The target is small ribosomal subunit protein bS20 from Acidobacteriota.

Target sequence: MANHKSAAKKAKQDIARRARNRAGKSRLRTELKKIRKLIQEGSSEAVTKLPAMYSLIDRSAKKGFIHQNAADRLKARLASHMPAAQ

Starting antibody Fv, with heavy (HC) and light (LC) chains each numbered sequentially: VH: EVQLVQSGAEVKEPGSSVKVSCKASGGSFSEDAFSWVRQAPGQGLEWMGVIDRLIGDENYAQKFQGRVTITADESTTTVYMELSSLRSDDTALYYCARRAEKRIRPFGIAFWLDPWGQGTLVTVSS VL: AIRMTQSPSSLSASVGDRVTITCRASQSVYNHLNWYQQKPGKAPKVLIYGASNLQSGVPSRFSGSGSGTDFTLTISRLQPEDFATYYCQQSFLITSSFGGGTKVEIK

Co-folded model of the target and the binder:
Amino acid sequence: MANHKSAAKKAKQDIARRARNRAGKSRLRTELKKIRKLIQEGSSEAVTKLPAMYSLIDRSAKKGFIHQNAADRLKARLASHMPAAQ
Amino acid sequence: EVQLVQSGAEVKEPGSSVKVSCKASGGSFSEDAFSWVRQAPGQGLEWMGVIDRLIGDENYAQKFQGRVTITADESTTTVYMELSSLRSDDTALYYCARRAEKRIRPFGIAFWLDPWGQGTLVTVSS
Amino acid sequence: AIRMTQSPSSLSASVGDRVTITCRASQSVYNHLNWYQQKPGKAPKVLIYGASNLQSGVPSRFSGSGSGTDFTLTISRLQPEDFATYYCQQSFLITSSFGGGTKVEIK
């Protein structure tokens, strides 16, 4: 039953993939919360961290943790809150 | 067009909790954000919090931090707001609303609340 | 939190009047300011988003202006259906806050 072995291998791979995706999304949400808190506090550190935040968002889309459309929306939202980025 | 239908009125005892539901239809529930806003009798609007489905986070007004929990159920496209440790001054009409967004000039994204649910009256008797 | 101060708290006006309502933020919200109308027994309805953008279906007698901390809602020729309470709302970040409201009453 070659299909049983292939199905079991795929199920195991799917479990690992979902775990990586959940962890990647969780990290992204954590870092977004941090930079938003800095923005809310008026901290100049928010501006300093913006390039690194964009990089994290772009890597998250490249790795498939989020769709590219979600990445584009997240960056646009951050840009609209960053007056120094104008 | 998104429509938001809320659960019925509730009468609660002080110290208890209330959980209000908001069923969304006609939209992309998994990509939307939903806010809760309350209005005490004869008073203004008070923003309570938001759940953003796109990125899976919740954020609350400082006044309600620790007492309010906003959750969502993808299978029923329903958003919930639970307010604990109720007191008489929590008597209010509770609205859910979807956070709309649009790119605007010269740049950036505007956020506003549209549409709104019909409101749920929560009365906390003393 | 960003405090929104709306004035006046109420006003009386006649049909045809020009009505001006102001909203001030405790810190810059750039153009992230919305205006809502609420009639008794009804949910609020958005009029203006992003300081000056008129929502679809809203009459052109409504206009919004301002940026930063100072914002204005103007009704150029008040109509009978415009007697309502008006709220500003800042939406700069993921959290938000409303102004105290302005009740527009018939004189």
């Amino acid at each position: 039953m070659a299909n049983h072995k292939s199905a079991a291998k795929k199920a195991k791979q799917d479990i690992a993939r979902r775990a990586r995706n959940r962890a990647g999304k969780s990290r992204l949400r954590t870092e977004l919360k941090k930079i938003r808190k800095l923005i809310q506090e008026g901290s100049s550190e928010a501006v300093t961290k913006l390039p690194a935040m964009y990089s994290l968002i772009d890597r998250s889309a490249k790795k498939g943790f989020i769709h590219q459309n979600a990445a584009d929306r997240l960056k646009a939202r951050l840009a609209s809150h960053m007056p120094a980025a104008q | 067009e998104v429509q938001l239908v809320q659960s019925g009125a509730e009468v609660k005892e002080p110290g208890s909790s209330v959980k209000v539901s908001c069923k969304a239809s006609g939209g992309s529930f998994s990509e939307d954000a939903f806010s809760w806003v309350r209005q005490a009798p004869g008073q203004g609007l008070e923003w309570m919090g938001v759940i953003d489905r796109l990125i899976g986070d919740e954020n609350y007004a400082q006044k309600f931090q620790g007492r309010v929990t906003i959750t969502a159920d993808e299978s029923t496209t329903t958003v919930y707001m639970e307010l604990s440790s109720l007191r008489s001054d929590d008597t209010a009409l509770y609205y859910c609303a979807r956070r709309a967004e649009k790119r605007i000039r010269p740049f950036g994204i505007a956020f506003w609340l549209d549409p709104w649910g019909q409101g749920t009256l929560v009365t906390v008797s003393s | 939190a960003i405090r929104m101060t709306q004035s006046p708290s109420s006003l009386s006006a006649s049909v045809g009047d020009r009505v001006t309502i102001t909203c001030r933020a405790s810190q810059s919200v750039y153009n992230h300011l919305n205006w809502y109308q609420q009639k008794p027994g009804k949910a609020p309805k958005v009029l203006i988003y992003g300081a000056s953008n008129l929502q679809s279906g809203v009459p052109s007698r409504f206009s919004g202006s301002g940026s930063g901390t100072d914002f204005t809602l103007t009704i150029s020729r008040l109509q009978p259906e415009d007697f309502a309470t008006y709220y500003c709302q800042q939406s700069f970040l993921i959290t938000s806050s409303f102004g105290g409201g302005t009740k527009v009453e018939i004189k």

Every structure and binding effect described here was computed, not measured.

We began with HC I109A, and predicted binding was unchanged. In CDR-H3, HC Ile109 had rested against the target's Ala76 and Arg77, and alanine kept only Ala76. A large side chain was apparently not essential there, and the starting design remained the parent sequence.

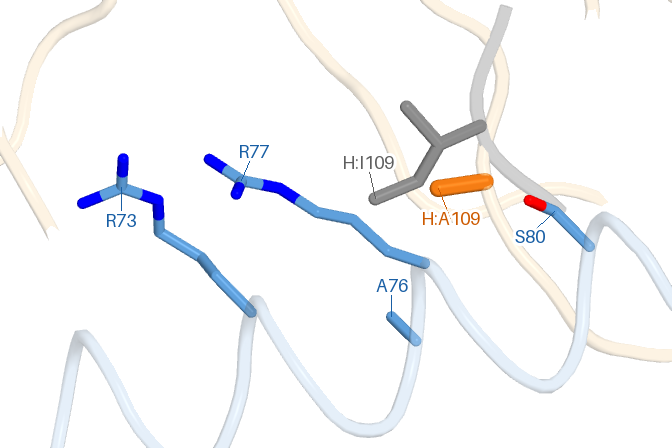
HC I109A beside target Arg73, Ala76, Arg77 and Ser80, with the old side chain gray, the new one orange and target residues blue. These views use one predicted model apiece and draw its polar contacts as dashes; only those that persist from model to model count as bonds in the text.

Round two combined HC D57N, HC E101Q and LC H32G. Predicted affinity was lower, and the complex could not be modelled reliably. HC Asp57 had formed a salt bridge with target Arg36, and HC Glu101 with Arg73 and Arg77, while LC His32 only grazed target His81. Amides cannot supply that negative charge, a likely cost, though the three changes were not separated.

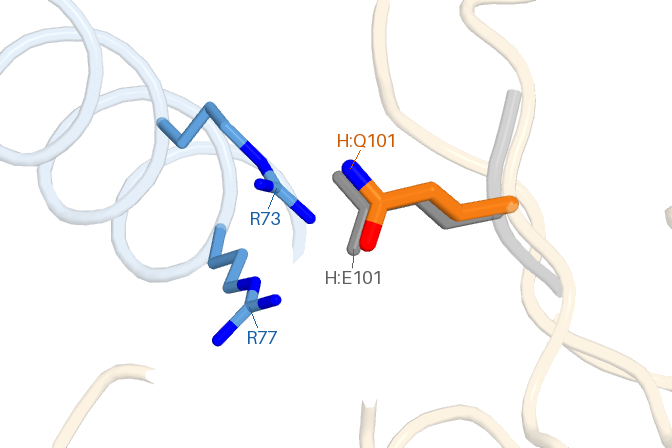
HC E101Q near target Arg73 and Arg77, with the variant laid onto the earlier pose.

Next came HC F111E, and predicted affinity was much higher. The CDR-H3 phenylalanine had lain against target Arg77. Glutamate kept that contact and added a salt bridge, plausibly because its methylenes can lie along an arginine while its carboxylate meets the charged tip. This became the parent sequence.

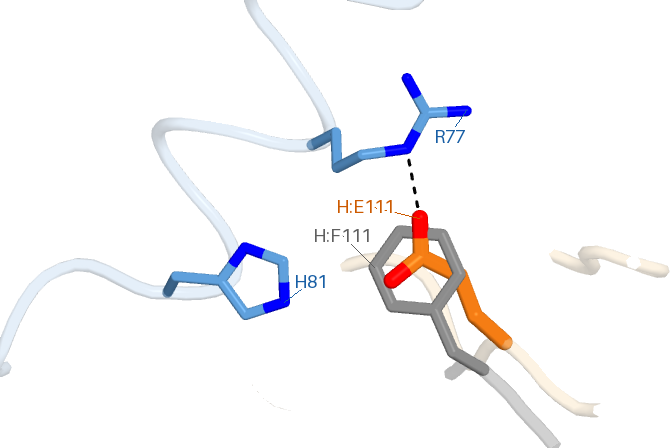
HC F111E with target Arg77 and His81.

With HC R99Y, predicted binding was unchanged. HC Arg99 had sat near the like charges of target Arg73 and Arg77, whereas tyrosine made no lasting contact. Contacts shifted elsewhere, including loss of the salt bridge from HC Asp57 to target Arg36, which may have offset any relief from repulsion. We kept the parent sequence.

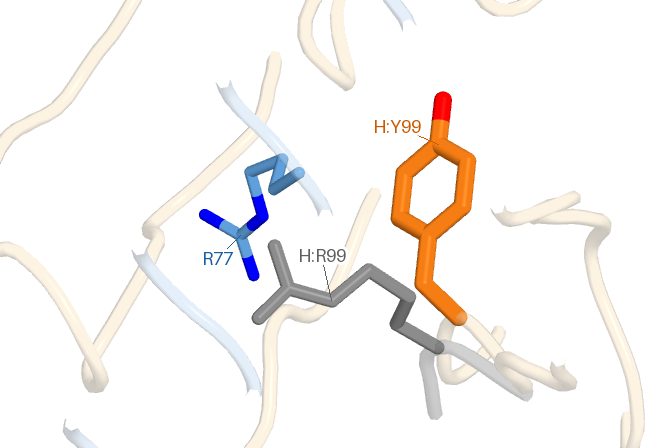
HC R99Y with target Arg77.

Round five, HC N59D, also left predicted affinity where it was. Neither asparagine nor aspartate at this CDR-H2 position engaged the target consistently. So you can see that added negative charge need not help, even against a basic protein, when it finds no partner.

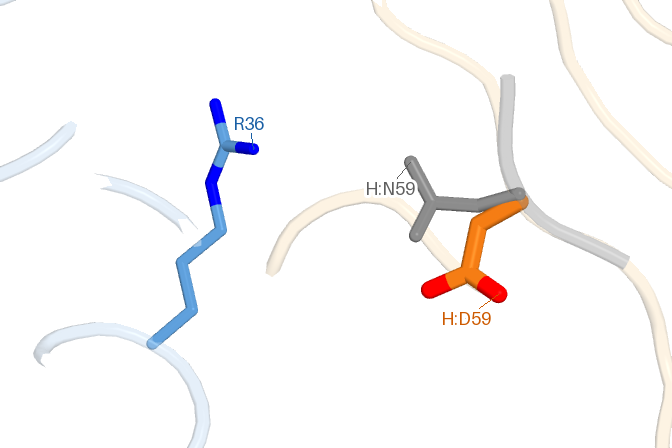
HC N59D with target Arg36.

Over in CDR-L3, LC L93F made no real difference to predicted binding. The leucine had touched target Ile39, Gln40 and His81, with a backbone hydrogen bond to His81. Phenylalanine held none of these, while CDR-H2 rearranged its contacts around target Arg29 and Arg36. The leucine seemed dispensable, but the parent sequence stood.

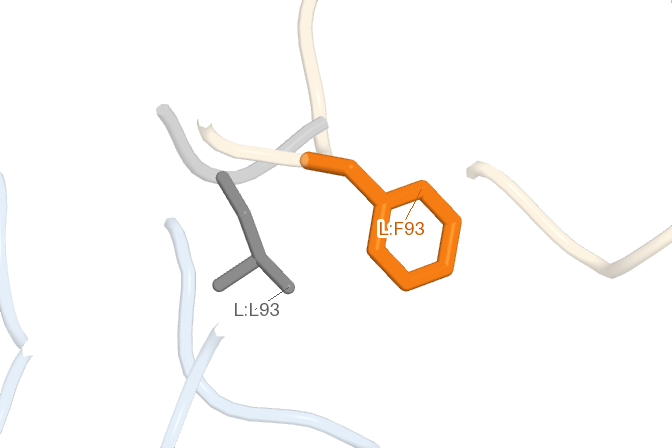
LC L93F, with the old binder laid onto the new pose and no target residue near enough to draw.

Round seven tried HC D52W, and predicted binding was again unchanged. HC Asp52, bridged to target Arg77 in the starting design, only brushed it in the parent sequence. Tryptophan reached target Leu74, a reasonable hydrophobic partner, but HC Glu31 lost a backbone hydrogen bond with target Arg73. Perhaps these balanced out; the change was not kept.

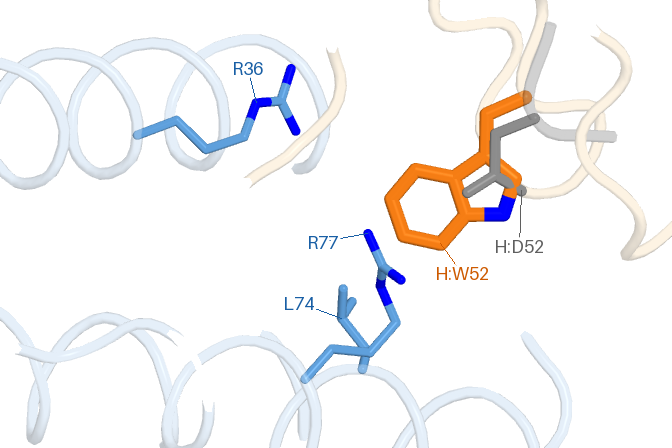
HC D52W among target Arg36, Leu74 and Arg77.

HC L54G, HC G56P and LC Y30V came together, leaving predicted affinity about level. HC Gly54 gave up the leucine's packing against target Ala70 and Leu74, and LC Val30 lost the tyrosine's contact with target Pro83. Meanwhile, a backbone hydrogen bond with target Arg29 passed from HC Ile55 to HC Pro56. These loops seemed accommodating, and the parent sequence stayed.

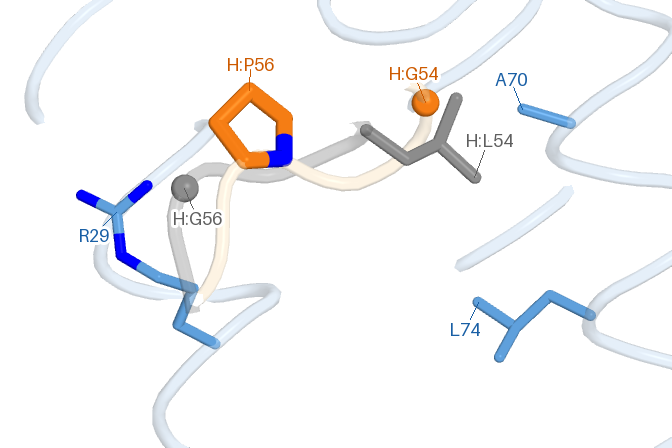
HC L54G and G56P with target Arg29, Ala70 and Leu74.

In round nine, with HC I109L, HC E111F and LC S91D, predicted binding was reduced. Restoring HC Phe111 removed the salt bridge to target Arg77, the likeliest cause given round three. HC Leu109 added contact with Arg77 but lacked the isoleucine's backbone hydrogen bond to target Ser80. LC Ser91 had skimmed target His81, and aspartate found no partner.

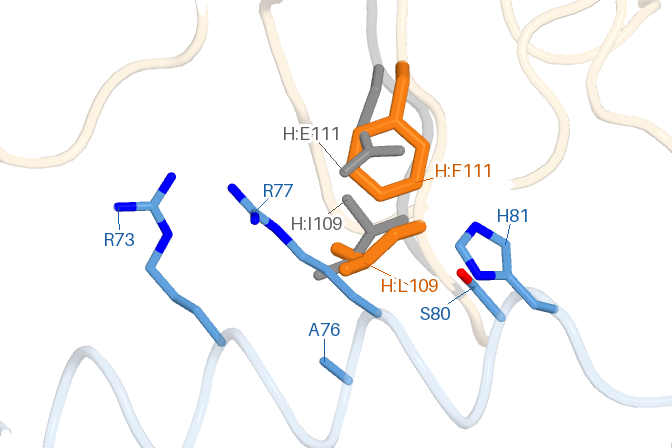
HC I109L and E111F with target Arg73, Ala76, Arg77, Ser80 and His81.

Then came HC G108D, LC F92N and LC L93E. Predicted affinity was far lower, and no trustworthy binding arrangement emerged. HC Gly108 had been just within reach of target Ser80, while LC Phe92 and LC Leu93 had covered target Ile39 and His81. Polar replacements may suit that partly hydrophobic patch poorly. Since round six tolerated losing the leucine's contacts, we might suspect LC F92N, but no variant isolated it.

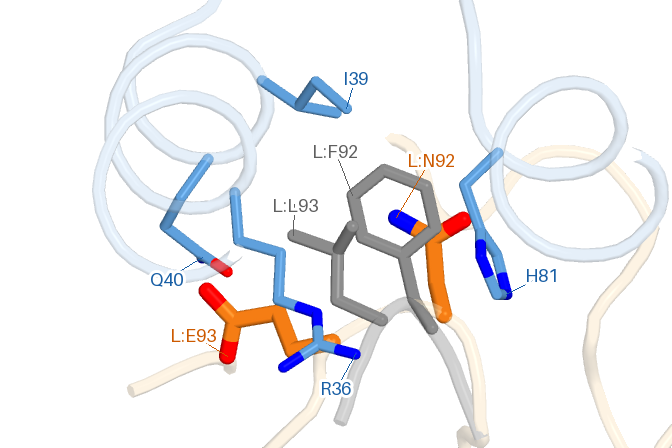
LC L93E and F92N near target Arg36, Ile39, Gln40 and His81, with the variant laid onto the earlier pose.

For HC I55L, HC N59G and HC R99K, predicted binding was unchanged. HC Leu55 kept the backbone hydrogen bond with target Arg29 while moving its side chain toward Leu28 and Leu74. HC Gly59, like the asparagine, made no regular contact. HC Lys99 no longer crowded the target's arginines, but as with tyrosine, no benefit appeared. The parent sequence was still that of round three.

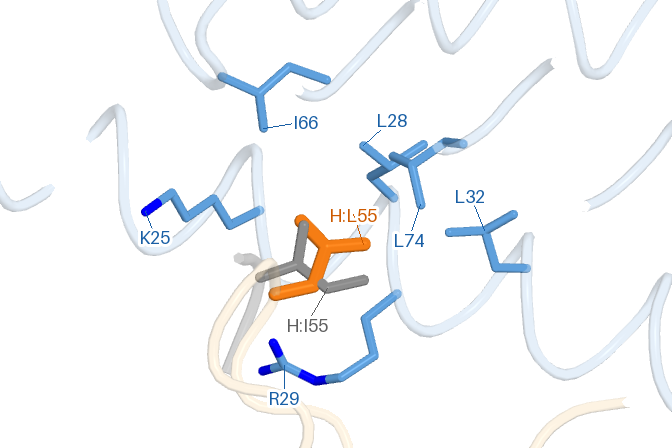
HC I55L among target Leu28, Arg29, Leu32 and Leu74.

Round twelve brought HC R53L, HC G108Y and HC I109L, and predicted binding was improved. HC Leu109 spread across target Arg73, Ala76 and Arg77, where isoleucine had packed against Ala76 alone, although the backbone bond to Ser80 was lost. HC position 53 stayed clear of the target, and HC Tyr108, like glycine, only brushed Ser80. Broader packing or the removal of a positive charge could have helped, but we cannot divide the credit. All three entered the parent sequence.

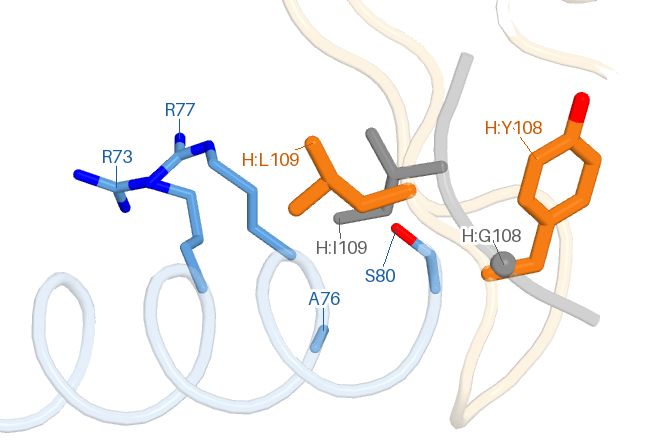
HC I109L and G108Y with target Arg73, Ala76, Arg77 and Ser80.

With HC A100S, L109I and E111L, predicted affinity was much lower. HC Glu111 had provided packing and a salt bridge to target Arg77, and by now a hydrogen bond to His81; leucine retained none of them. HC Ile109 lost touch with target Arg73, and HC position 100 stayed out of contact. HC Asp52 regained its bridge to Arg77, evidently without compensating. As in round nine, losing the glutamate was the leading suspect.

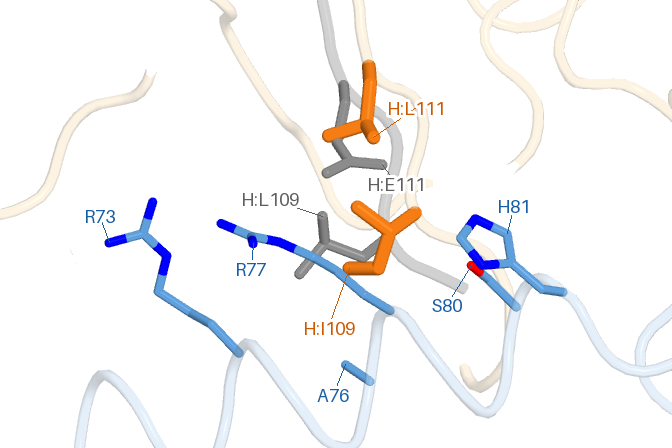
HC L109I and E111L with target Arg73, Ala76, Arg77, Ser80 and His81.

Round fourteen introduced HC E101D, HC A110L and LC T95I, and predicted affinity was higher. The shorter HC Asp101 preserved the salt bridges to target Arg73 and Arg77. HC Leu110, like alanine, stayed off the target, and LC Ile95 made a faint new contact with target Gln40. CDR-H2 shifted, gaining backbone hydrogen bonds with target Arg29 while losing contacts with Lys25 and Ile66. These contacts did not clearly explain the gain. All three changes joined the parent sequence.

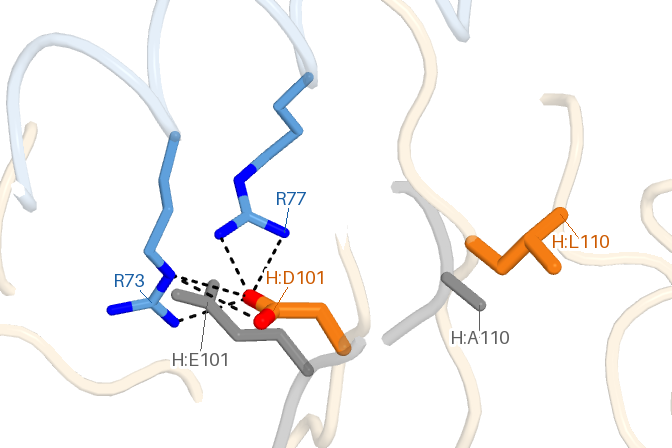
HC E101D and A110L with target Arg73 and Arg77.

Under HC L109W, HC L110G and LC Q55E, predicted binding was reduced. HC Trp109 covered the same target residues as leucine but lacked the backbone hydrogen bond to Ser80, which the parent sequence had recovered. HC Gly110 gained a backbone bond with target Arg77, LC position 55 remained uninvolved, and CDR-H2 contacts shuffled again. A bulky ring beside a flexible glycine may have unsettled CDR-H3, though that is only an inference.

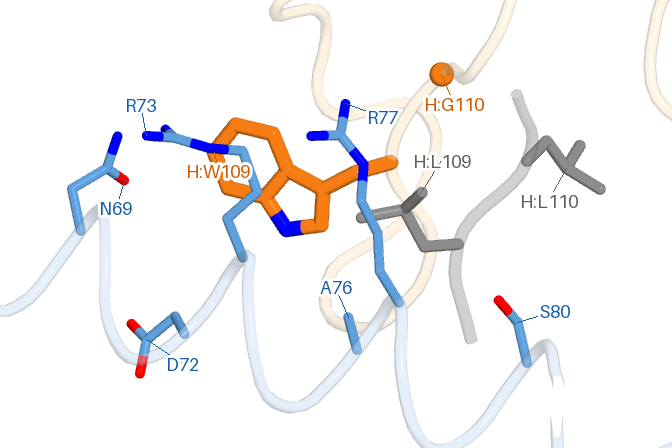
HC L109W and L110G with target Arg73, Ala76, Arg77 and Ser80.

That left the round fourteen design as the best, carrying HC R53L, E101D, G108Y, I109L, A110L and F111E, plus LC T95I. Its interface was modelled with confidence, and its predicted affinity was far higher than at the start.

Final sequence: VH: EVQLVQSGAEVKEPGSSVKVSCKASGGSFSEDAFSWVRQAPGQGLEWMGVIDLLIGDENYAQKFQGRVTITADESTTTVYMELSSLRSDDTALYYCARRADKRIRPFYLLEWLDPWGQGTLVTVSS VL: AIRMTQSPSSLSASVGDRVTITCRASQSVYNHLNWYQQKPGKAPKVLIYGASNLQSGVPSRFSGSGSGTDFTLTISRLQPEDFATYYCQQSFLIISSFGGGTKVEIK

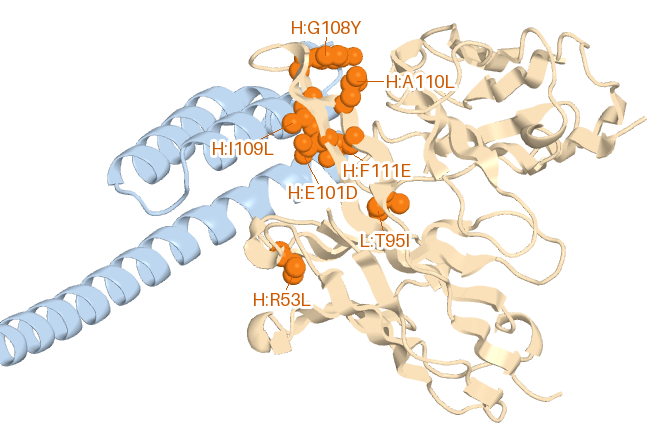
The final complex, with the target pale blue, the binder pale orange and side chains that differ from the start as orange spheres.

So what does this target want? Above all, the predictions favored well-placed acids facing its helical arginines. The clearest case was glutamate at HC 111, against target Arg77, the only gain traced to a single change. Aspartate or glutamate at HC 101 bridged target Arg73 and Arg77. HC Asp57 paired with target Arg36, although that bridge could lapse without a net penalty.

Around those charges, the best model used hydrophobic packing. HC Leu109 lay across target Arg73, Ala76 and Arg77, though alanine had been tolerated there early on. HC Leu54 and HC Ile55 met target Leu74, with the CDR-H2 backbone bonding to Arg29, and LC Phe92 lay against the target's His81 to Pro83 stretch.

The predictions argued against replacing HC Glu111 with a hydrophobic residue. Less certainly, because the changes came in groups, they disfavored neutralizing HC 57 and 101 together, making LC 92 and 93 polar, and pairing HC Trp109 with HC Gly110. An extra acid without a partner, as at HC 59, brought no predicted gain: charge seemed to pay where it met an arginine directly.